An arginine, with its long, positively charged side chain, stands out on the largely helical surface considered here. It belongs to the antitoxin HicB of an unclassified Planctomycetota bacterium, of which the sequence may represent one domain. The binder is a nanobody, and both chains are numbered sequentially, without an antibody numbering scheme. All structures and changes in binding come from computation rather than measurement.

Target: MRIDVPEDIVVRAQANAAELRIALAVQLYADNRIDHTDACRLAGLNSTEMNRELVTRALSIQQYPPPTARAQSA

Starting nanobody: QVQLVESGGGVVQPGRSLRLSCAASGSIFRIYLVGWYRQAPGKQRELVASIITIKDLINYADSVKGRFTISRDNSKNTMYLQMNSLKPEDTAVYYCYALVQLADRPSPYDLDDYWGQGTQVTVSS

Computed backbone of the complex, before any changes:
């Protein structure tokens, strides 16, 4: 299955395909719709890389913005 | 700077239980993820269970759901794996794993991962 993503949205989000896959995997995992193994496969990450992405997402929800987001606003 | 030490492994008959413990020590500000991995002979290491300590988000591998329970004691930097209804397929070396913010790191995004040395679990009649 392929997903067409509008180019203008991708440009505004400053996202590439790899980042979109990671975001999708993180969201489906957070919604308890896929397990850790499926999340790794979808994201294209090994197990420990996936762990880091999941922790990074949880930190963002607690209002600790990533350092790169702060640097981009400057 | 961080040491993870597993204990509680052993040889048991099918259907029995074991409880694994993992104690973390060192220059720790906070542990953000704790988990148990296992590796059977000739197989790749796989995640068995994990907790993301932010809101205690717990994950289990399908093969252990309903039989294993991961938990932690924040006051002692200790995590546990209660393994019930053990099967021969659960035979493996079990490794403790953690994502840690070291005490000298100011950013919660600057995490290092750590592994224990492993503890053998053998389920055999």
């Amino acid at each position: 299955m392929r997903i067409d993503v509008p180019e203008d949205i991708v440009v505004r989000a400053q996202a590439n395909a790899a980042e979109l896959r990671i975001a999708l995997a993180v969201q489906l995992y957070a919604d308890n719709r896929i397990d850790h193994t499926d999340a790794c496969r979808l994201a294209g990450l090994n197990s420990t890389e996936m762990n880091r992405e999941l922790v990074t997402r949880a930190l963002s929800i607690q209002q600790y913005p990533p350092p790169t987001a702060r640097a981009q606003s400057a | 700077q961080v040491q993870l030490v597993e204990s509680g492994g052993g040889v048991v008959q099918p259907g029995r239980s074991l409880r694994l413990s993992c104690a973390a020590s060192g220059s720790i500000f906070r542990i953000y993820l704790v988990g148990w991995y296992r590796q059977a002979p000739g197989k790749q290491r796989e995640l068995v269970a994990s907790i993301i300590t932010i809101k205690d988000l717990i994950n289990y591998a399908d093969s252990v759901k309903g039989r294993f329970t991961i938990s932690r004691d924040n006051s002692k930097n200790t995590m546990y794996l209660q393994m019930n209804s053990l099967k021969p397929e659960d035979t493996a070396v079990y490794y403790c794993y953690a994502l840690v913010q070291l005490a000298d790191r100011p950013s919660p995004y600057d995490l290092d991962d750590y592994w224990g040395q492993g503890t053998q679990v053998t389920v055999s009649s």

That arginine, R52, initially forms a salt bridge with the binder's D113. Further along the target helix, V55 and L59 meet side chains from all three binding loops, CDR1, CDR2 and CDR3, while the nanobody framework reaches the target's H36, S47 and N51. Each variant is made from the working design, the best so far, and compared with it.

## Variant 1

With L33->H, Y97->T and L111->F, predicted binding improves over the starting design. In CDR3, F111 keeps its backbone hydrogen bond to the target's R52 and adds packing against R52, V55 and L59, a nonpolar surface that plausibly suits a broad ring. H33 gives up the target's V55, and T97 loses T48. The pose also shifts, bringing the binder's S50 and L57 onto the target's Y29, so no single mutation can be credited. This becomes the working design.

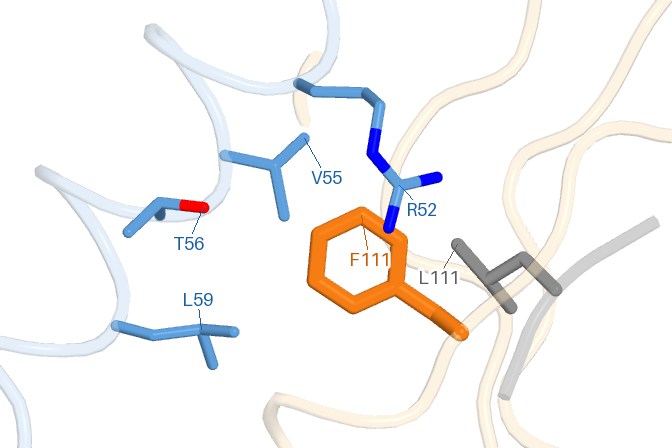
L111->F beside target R52, V55, T56 and L59, with the old side chain gray, the new one orange and the target blue. Here and below, any dashes link polar atoms that lie close in one sampled model; the description keeps to bonds found in a majority of the models.

## Variant 2

It would seem that Y32->I, L99->F and Y109->S leave predicted affinity far lower. No reliable pose emerges. The original residues together cover the target's N51, V55, T56 and L59, so removing two rings while crowding in another may spoil the fit along this helix.

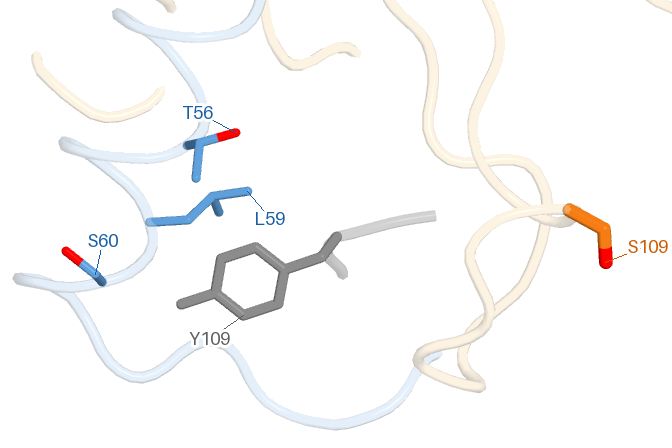
Y109->S, overlaid on the earlier pose, near target T56, L59 and S60.

## Variant 3

The variant carrying F29->W, Y32->A and F111->W is predicted to be much the weaker binder. Its placement is again uncertain. The binder's F29 has no lasting contact to lose, but Y32 and F111 both rest on the target's V55 and L59, where alanine may be too small and tryptophan too large.

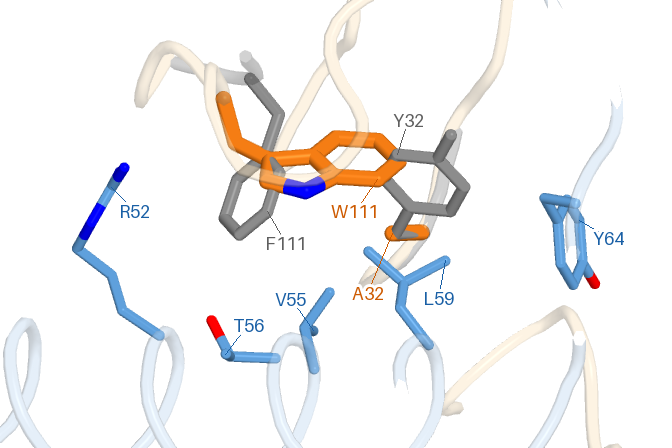
F111->W and Y32->A, overlaid on the earlier pose, near target R52, V55, T56, L59 and Y64.

## Variant 4

For predicted binding, the CDR3 combination P108->G, Y109->H and F111->Y is strongly detrimental. G108 loses the target's Y64, and H109 retains L59 but neither T56 nor the hydrogen bond to the S60 backbone. Y111 exchanges packing on the target's R52 and L59 for a hydrogen bond to T56. That bond and a new salt bridge from the binder's D112 apparently cannot replace the lost packing.

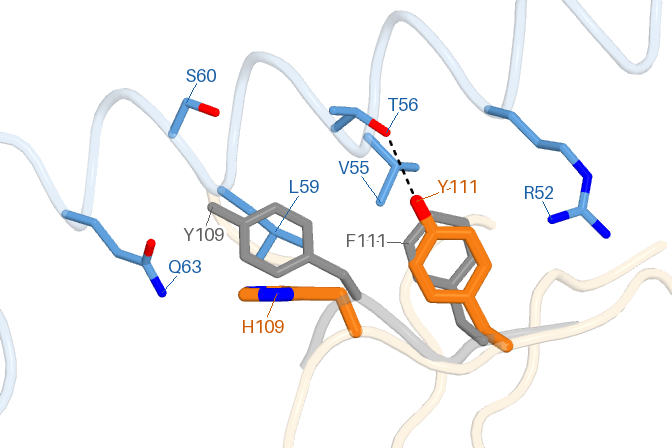
F111->Y and Y109->H near target R52, V55, T56, L59, S60 and Q63.

## Variant 5

After R30->H, I58->Q and A103->V, computed binding is essentially steady. Binder positions 30 and 103 have little or no contact, and position 58 bonds to the target's N32 through its backbone, which glutamine does equally. These side chains probably contribute little, and the working design is kept.

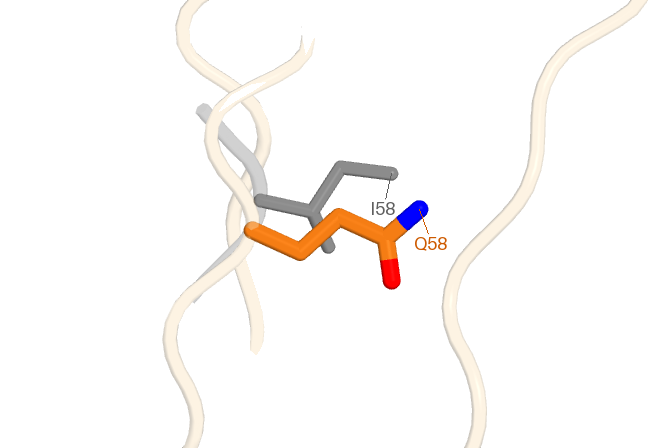
I58->Q, with no target residue close enough to be drawn.

## Variant 6

The binder is changed by F29->Y and N59->T, and a severe impairment of binding is predicted. Position 29 stays off the interface. In CDR2, T59 rests on the target's Y29 and H36 but lacks asparagine's hydrogen bonds to N32 and the I34 backbone. The binder's S50, I58 and D62 also lose hydrogen bonds, suggesting that the short, branched side chain unsettles its surroundings.

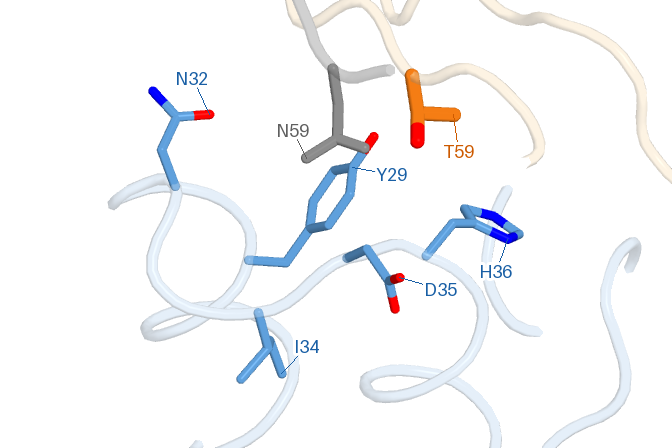
N59->T among target Y29, N32, I34, D35 and H36.

## Variant 7

With I54->A and S107->A, predicted binding deteriorates. The binder's I54 lies against the target's A58, L59 and Q62, whereas alanine only grazes the first two. S107 has merely a marginal contact to lose, so the missing nonpolar bulk in CDR2 is the likelier cause.

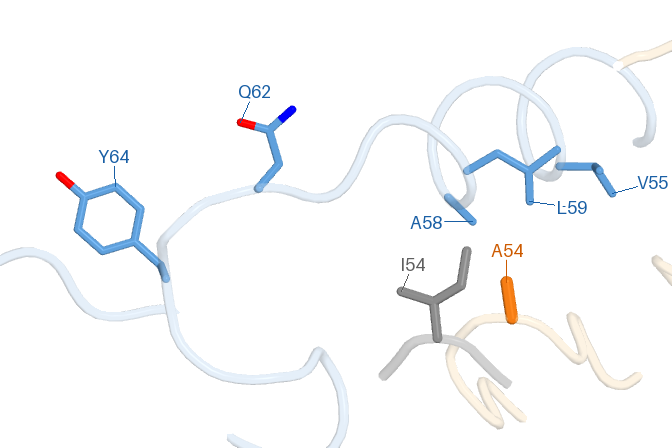
I54->A near target V55, A58, L59, Q62 and Y64.

## Variant 8

H33->F and I52->L appear to leave predicted affinity higher. In CDR1, F33 meets the target's N51 as histidine does, but with a nonpolar ring. In CDR2, L52 extends its packing from the target's L54 to V55, and the binder's K55 gains A58. Better coverage of the hydrophobic helix face may explain the gain, and both mutations enter the working design.

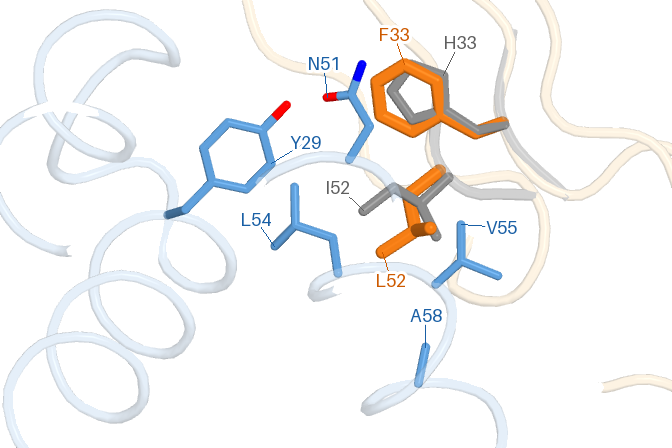
H33->F and I52->L beside target Y29, N51, L54, V55 and A58.

## Variant 9

Carrying I54->Y and Y109->V, the next variant is modelled as the weaker binder. Y54 reaches the target's I61 but leaves L59. V109 only brushes the target's L59, losing T56 and the hydrogen bond to the S60 backbone. Both mutations thus loosen the cover over this target leucine, a possible reason for the decline.

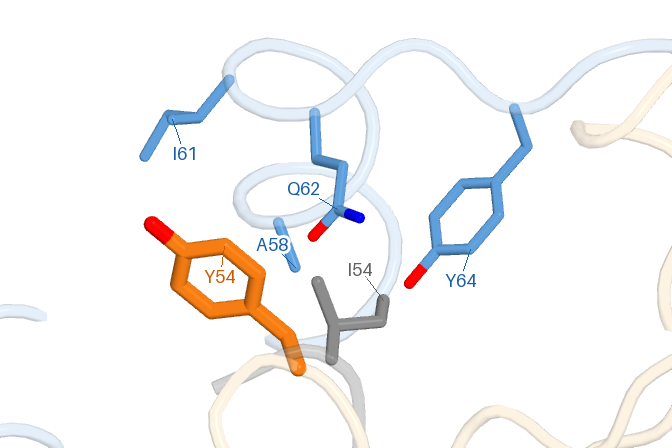
I54->Y, with the old binder overlaid on the new pose, near target A58, I61, Q62 and Y64.

## Variant 10

The pair F33->I and N59->K is highly detrimental to predicted binding. The new residues' own contacts do not explain this: I33 adds the target's V55, and K59 hydrogen-bonds to N32 and the backbones of Y29 and I34. As in variant 6, however, the binder's S50, I58 and D62 lose hydrogen bonds, so lysine may fit at its neighbours' expense.

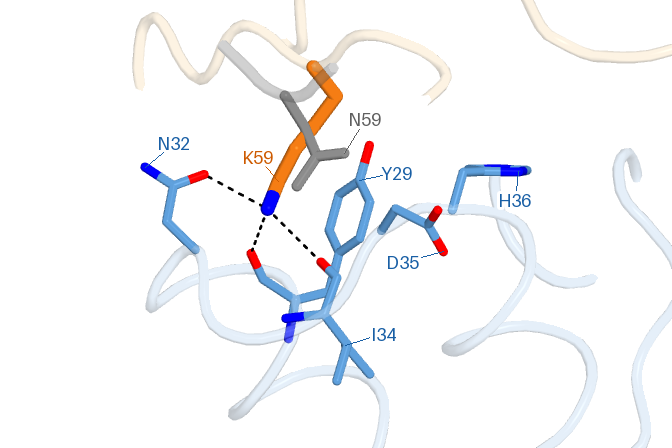
N59->K among target Y29, N32, I34, D35 and H36.

## Variant 11

Under F33->N, L57->I and P108->S, predicted binding is greatly worsened. The complex cannot be modelled with confidence. Each loop has a packing residue altered, facing the target's N51, Y29 and A30, and L59 respectively. Two replacements are small and polar, which may suit these positions poorly.

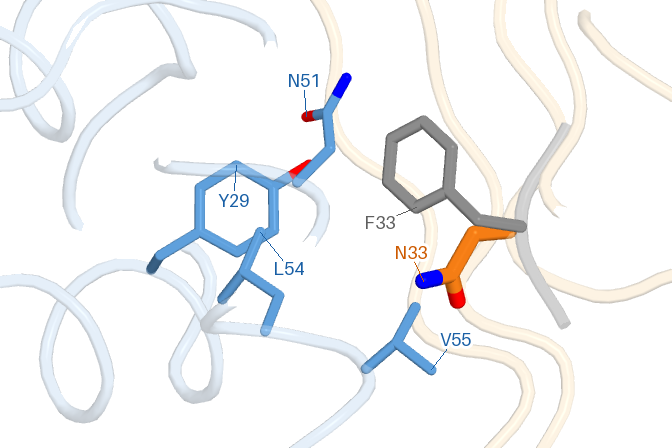
F33->N, overlaid on the earlier pose, near target Y29, N51, L54 and V55.

## Variant 12

What follows from I54->N and Y109->V is a predicted impairment. Polar N54 makes only glancing contact with the target's A58, L59 and Q62, and V109 again falls short of T56 and S60. Because variant 9 shares the valine, suspicion falls on the loss of tyrosine's reach, although neither variant isolates it.

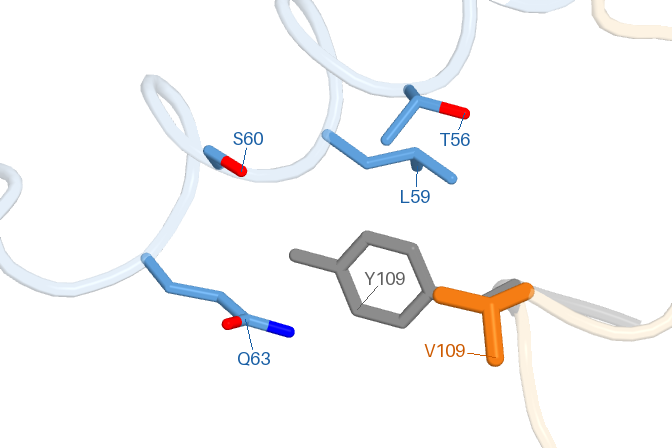
Y109->V near target T56, L59, S60 and Q63.

## Variant 13

With F111->S and D113->N, computed binding deteriorates sharply. S111 offers a backbone hydrogen bond to the target's R52 but none of the ring's packing on R52, V55 and L59. N113 removes a negative charge lying loosely beside that arginine. The target thus loses both nonpolar cover and a countercharge, and either could matter.

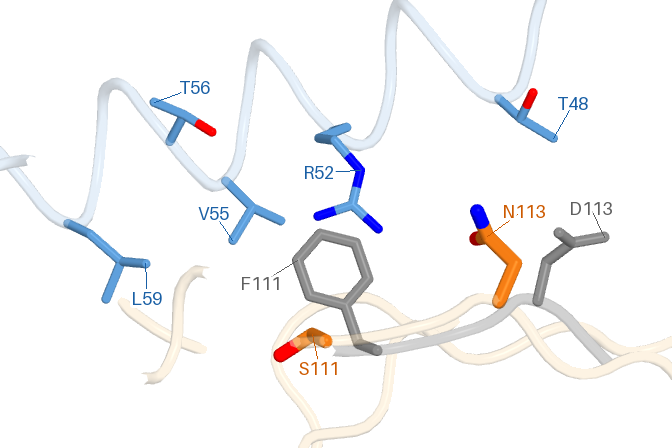
F111->S and D113->N near target T48, R52, V55, T56 and L59.

## Variant 14

L57->F and D113->K seem to leave affinity far lower in the prediction. With no dependable pose, the reasons are conjectural. Phenylalanine may crowd the target's Y29 and A30, against which leucine fits, and lysine brings a like charge close to the target's R52.

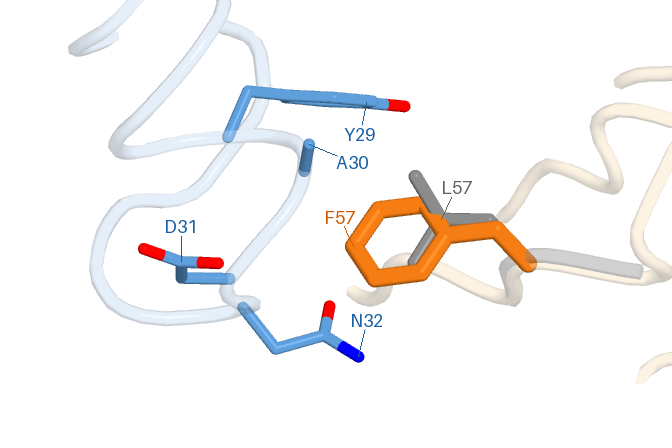
L57->F, overlaid on the earlier pose, near target Y29, A30, D31 and N32.

## Variant 15

The variant combining N59->T with F111->S is expected to bind far more weakly. T59 hydrogen-bonds to the target's Y29 instead of N32 and I34, and the binder's D62 loses its hold on the target's D35. S111 again uncovers the target's V55 and L59. Both mutations have accompanied large predicted losses before, and their shares cannot be separated.

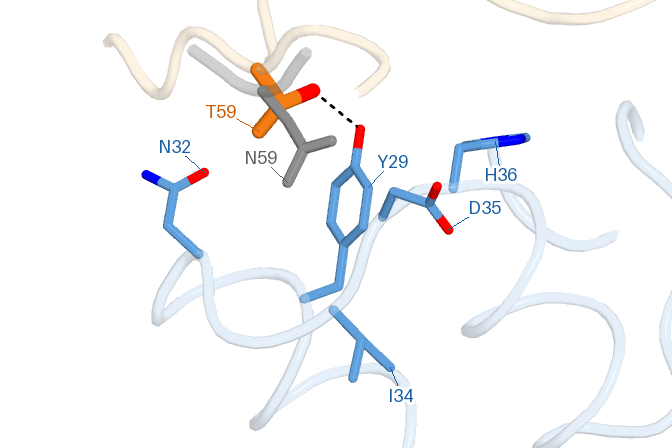
N59->T beside target Y29, N32, I34, D35 and H36.

## Variant 16

Y32->F, L52->P and D113->P are together very detrimental to predicted binding. No trustworthy pose is found. F32 keeps the ring that faces the target's V55 and L59, so the prolines are the more natural suspects: they restrict the backbone while removing a packing leucine from CDR2 and an acid from CDR3.

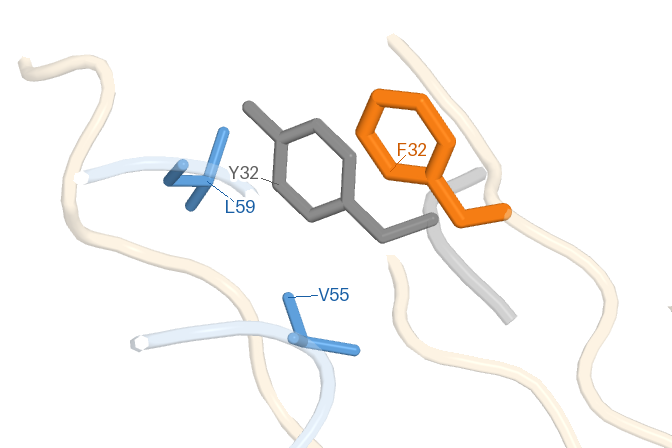
Y32->F, overlaid on the earlier pose, near target V55 and L59.

## Variant 17

After I54->L, I58->P and T97->Y, predicted binding is improved. Y97, restoring the starting residue, packs against the target's T48 and N51 and hydrogen-bonds to N51, which threonine does not reach. The binder's L54 keeps the target's A58 and L59 but releases Q62. P58 loses the backbone bond to the target's N32, while the binder's N59 moves its bonding from N32 to the H36 backbone. Tyrosine's added contacts are a plausible, unproven source of the gain. All three mutations are carried forward.

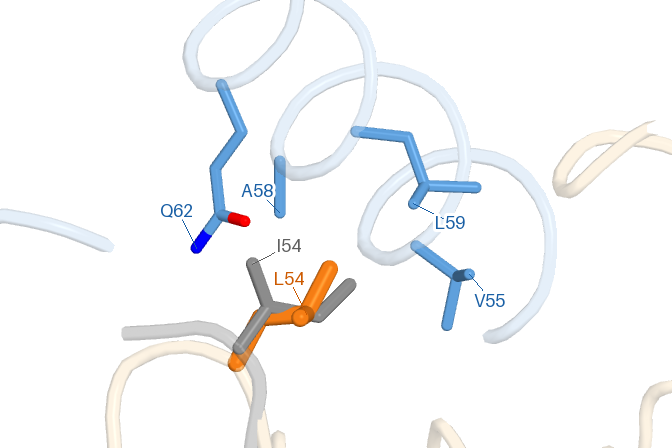
I54->L beside target V55, A58, L59 and Q62.

## Variant 18

F33->Y, S50->F and F111->Y bring a large predicted impairment. Y33 and Y111 keep their packing and add hydrogen bonds, including to the target's N51 and T56 respectively, while F50 reaches H36. Yet the binder's L52, K55 and L57 lose the target's V55, A30 and Y29. The added bulk may displace CDR2, and burying hydroxyl groups may cost more than their bonds return.

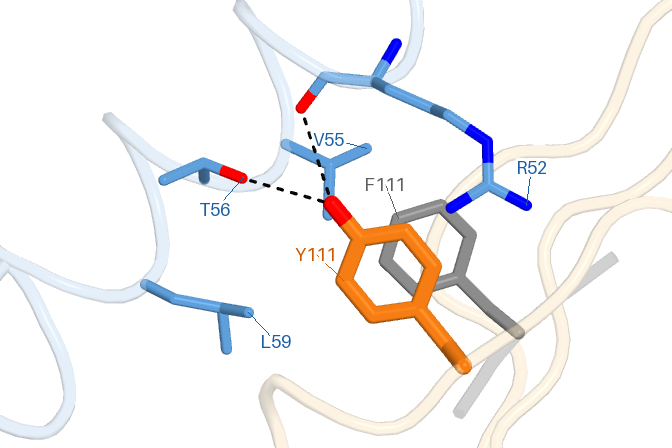
F111->Y beside target R52, V55, T56 and L59.

## The final design

The best design overall is variant 17, which differs from the start by L33->F, I52->L, I54->L, I58->P and L111->F. It is predicted to bind far better than the starting nanobody, although its modelled interface is only moderately certain.

Final nanobody: QVQLVESGGGVVQPGRSLRLSCAASGSIFRIYFVGWYRQAPGKQRELVASILTLKDLPNYADSVKGRFTISRDNSKNTMYLQMNSLKPEDTAVYYCYALVQLADRPSPYDFDDYWGQGTQVTVSS

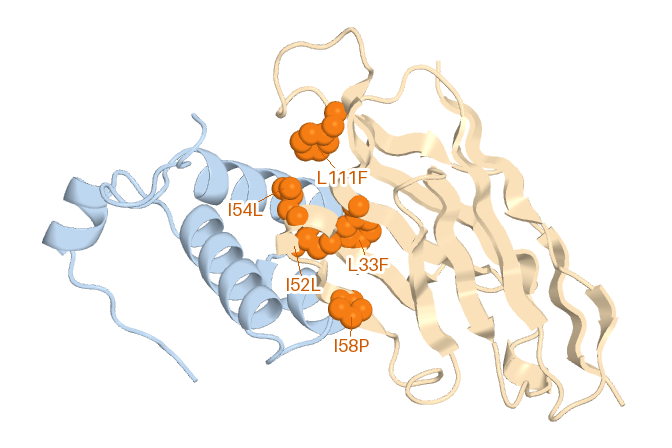
The whole final complex, with the target pale blue, the binder pale orange and side chains that differ from the start as orange spheres.

## What the target asks of a binder

The predictions favor close hydrophobic cover of the target's V55 and L59. The binder supplies it with rings at Y32, F33, Y109 and F111 and leucines at 52, 54 and 99. Y109 also bonds to the target's S60 backbone. The target's R52 is met by F111 and by salt bridges from D112 and D113, and its N51 by hydrogen bonds from Y37 and Y97. Around the target's Y29 and H36, the favored binder residues are leucine at 57 and asparagine at 59.

Because mutations always come in groups, the cautions are inferences. The predictions argue against shrinking the binder's rings at 32, 109 and 111, enlarging F111, placing a small, polar or aromatic residue at 54, replacing N59, or removing the acid at 113. Above all, they disfavor gaining hydrogen bonds at the price of nonpolar packing.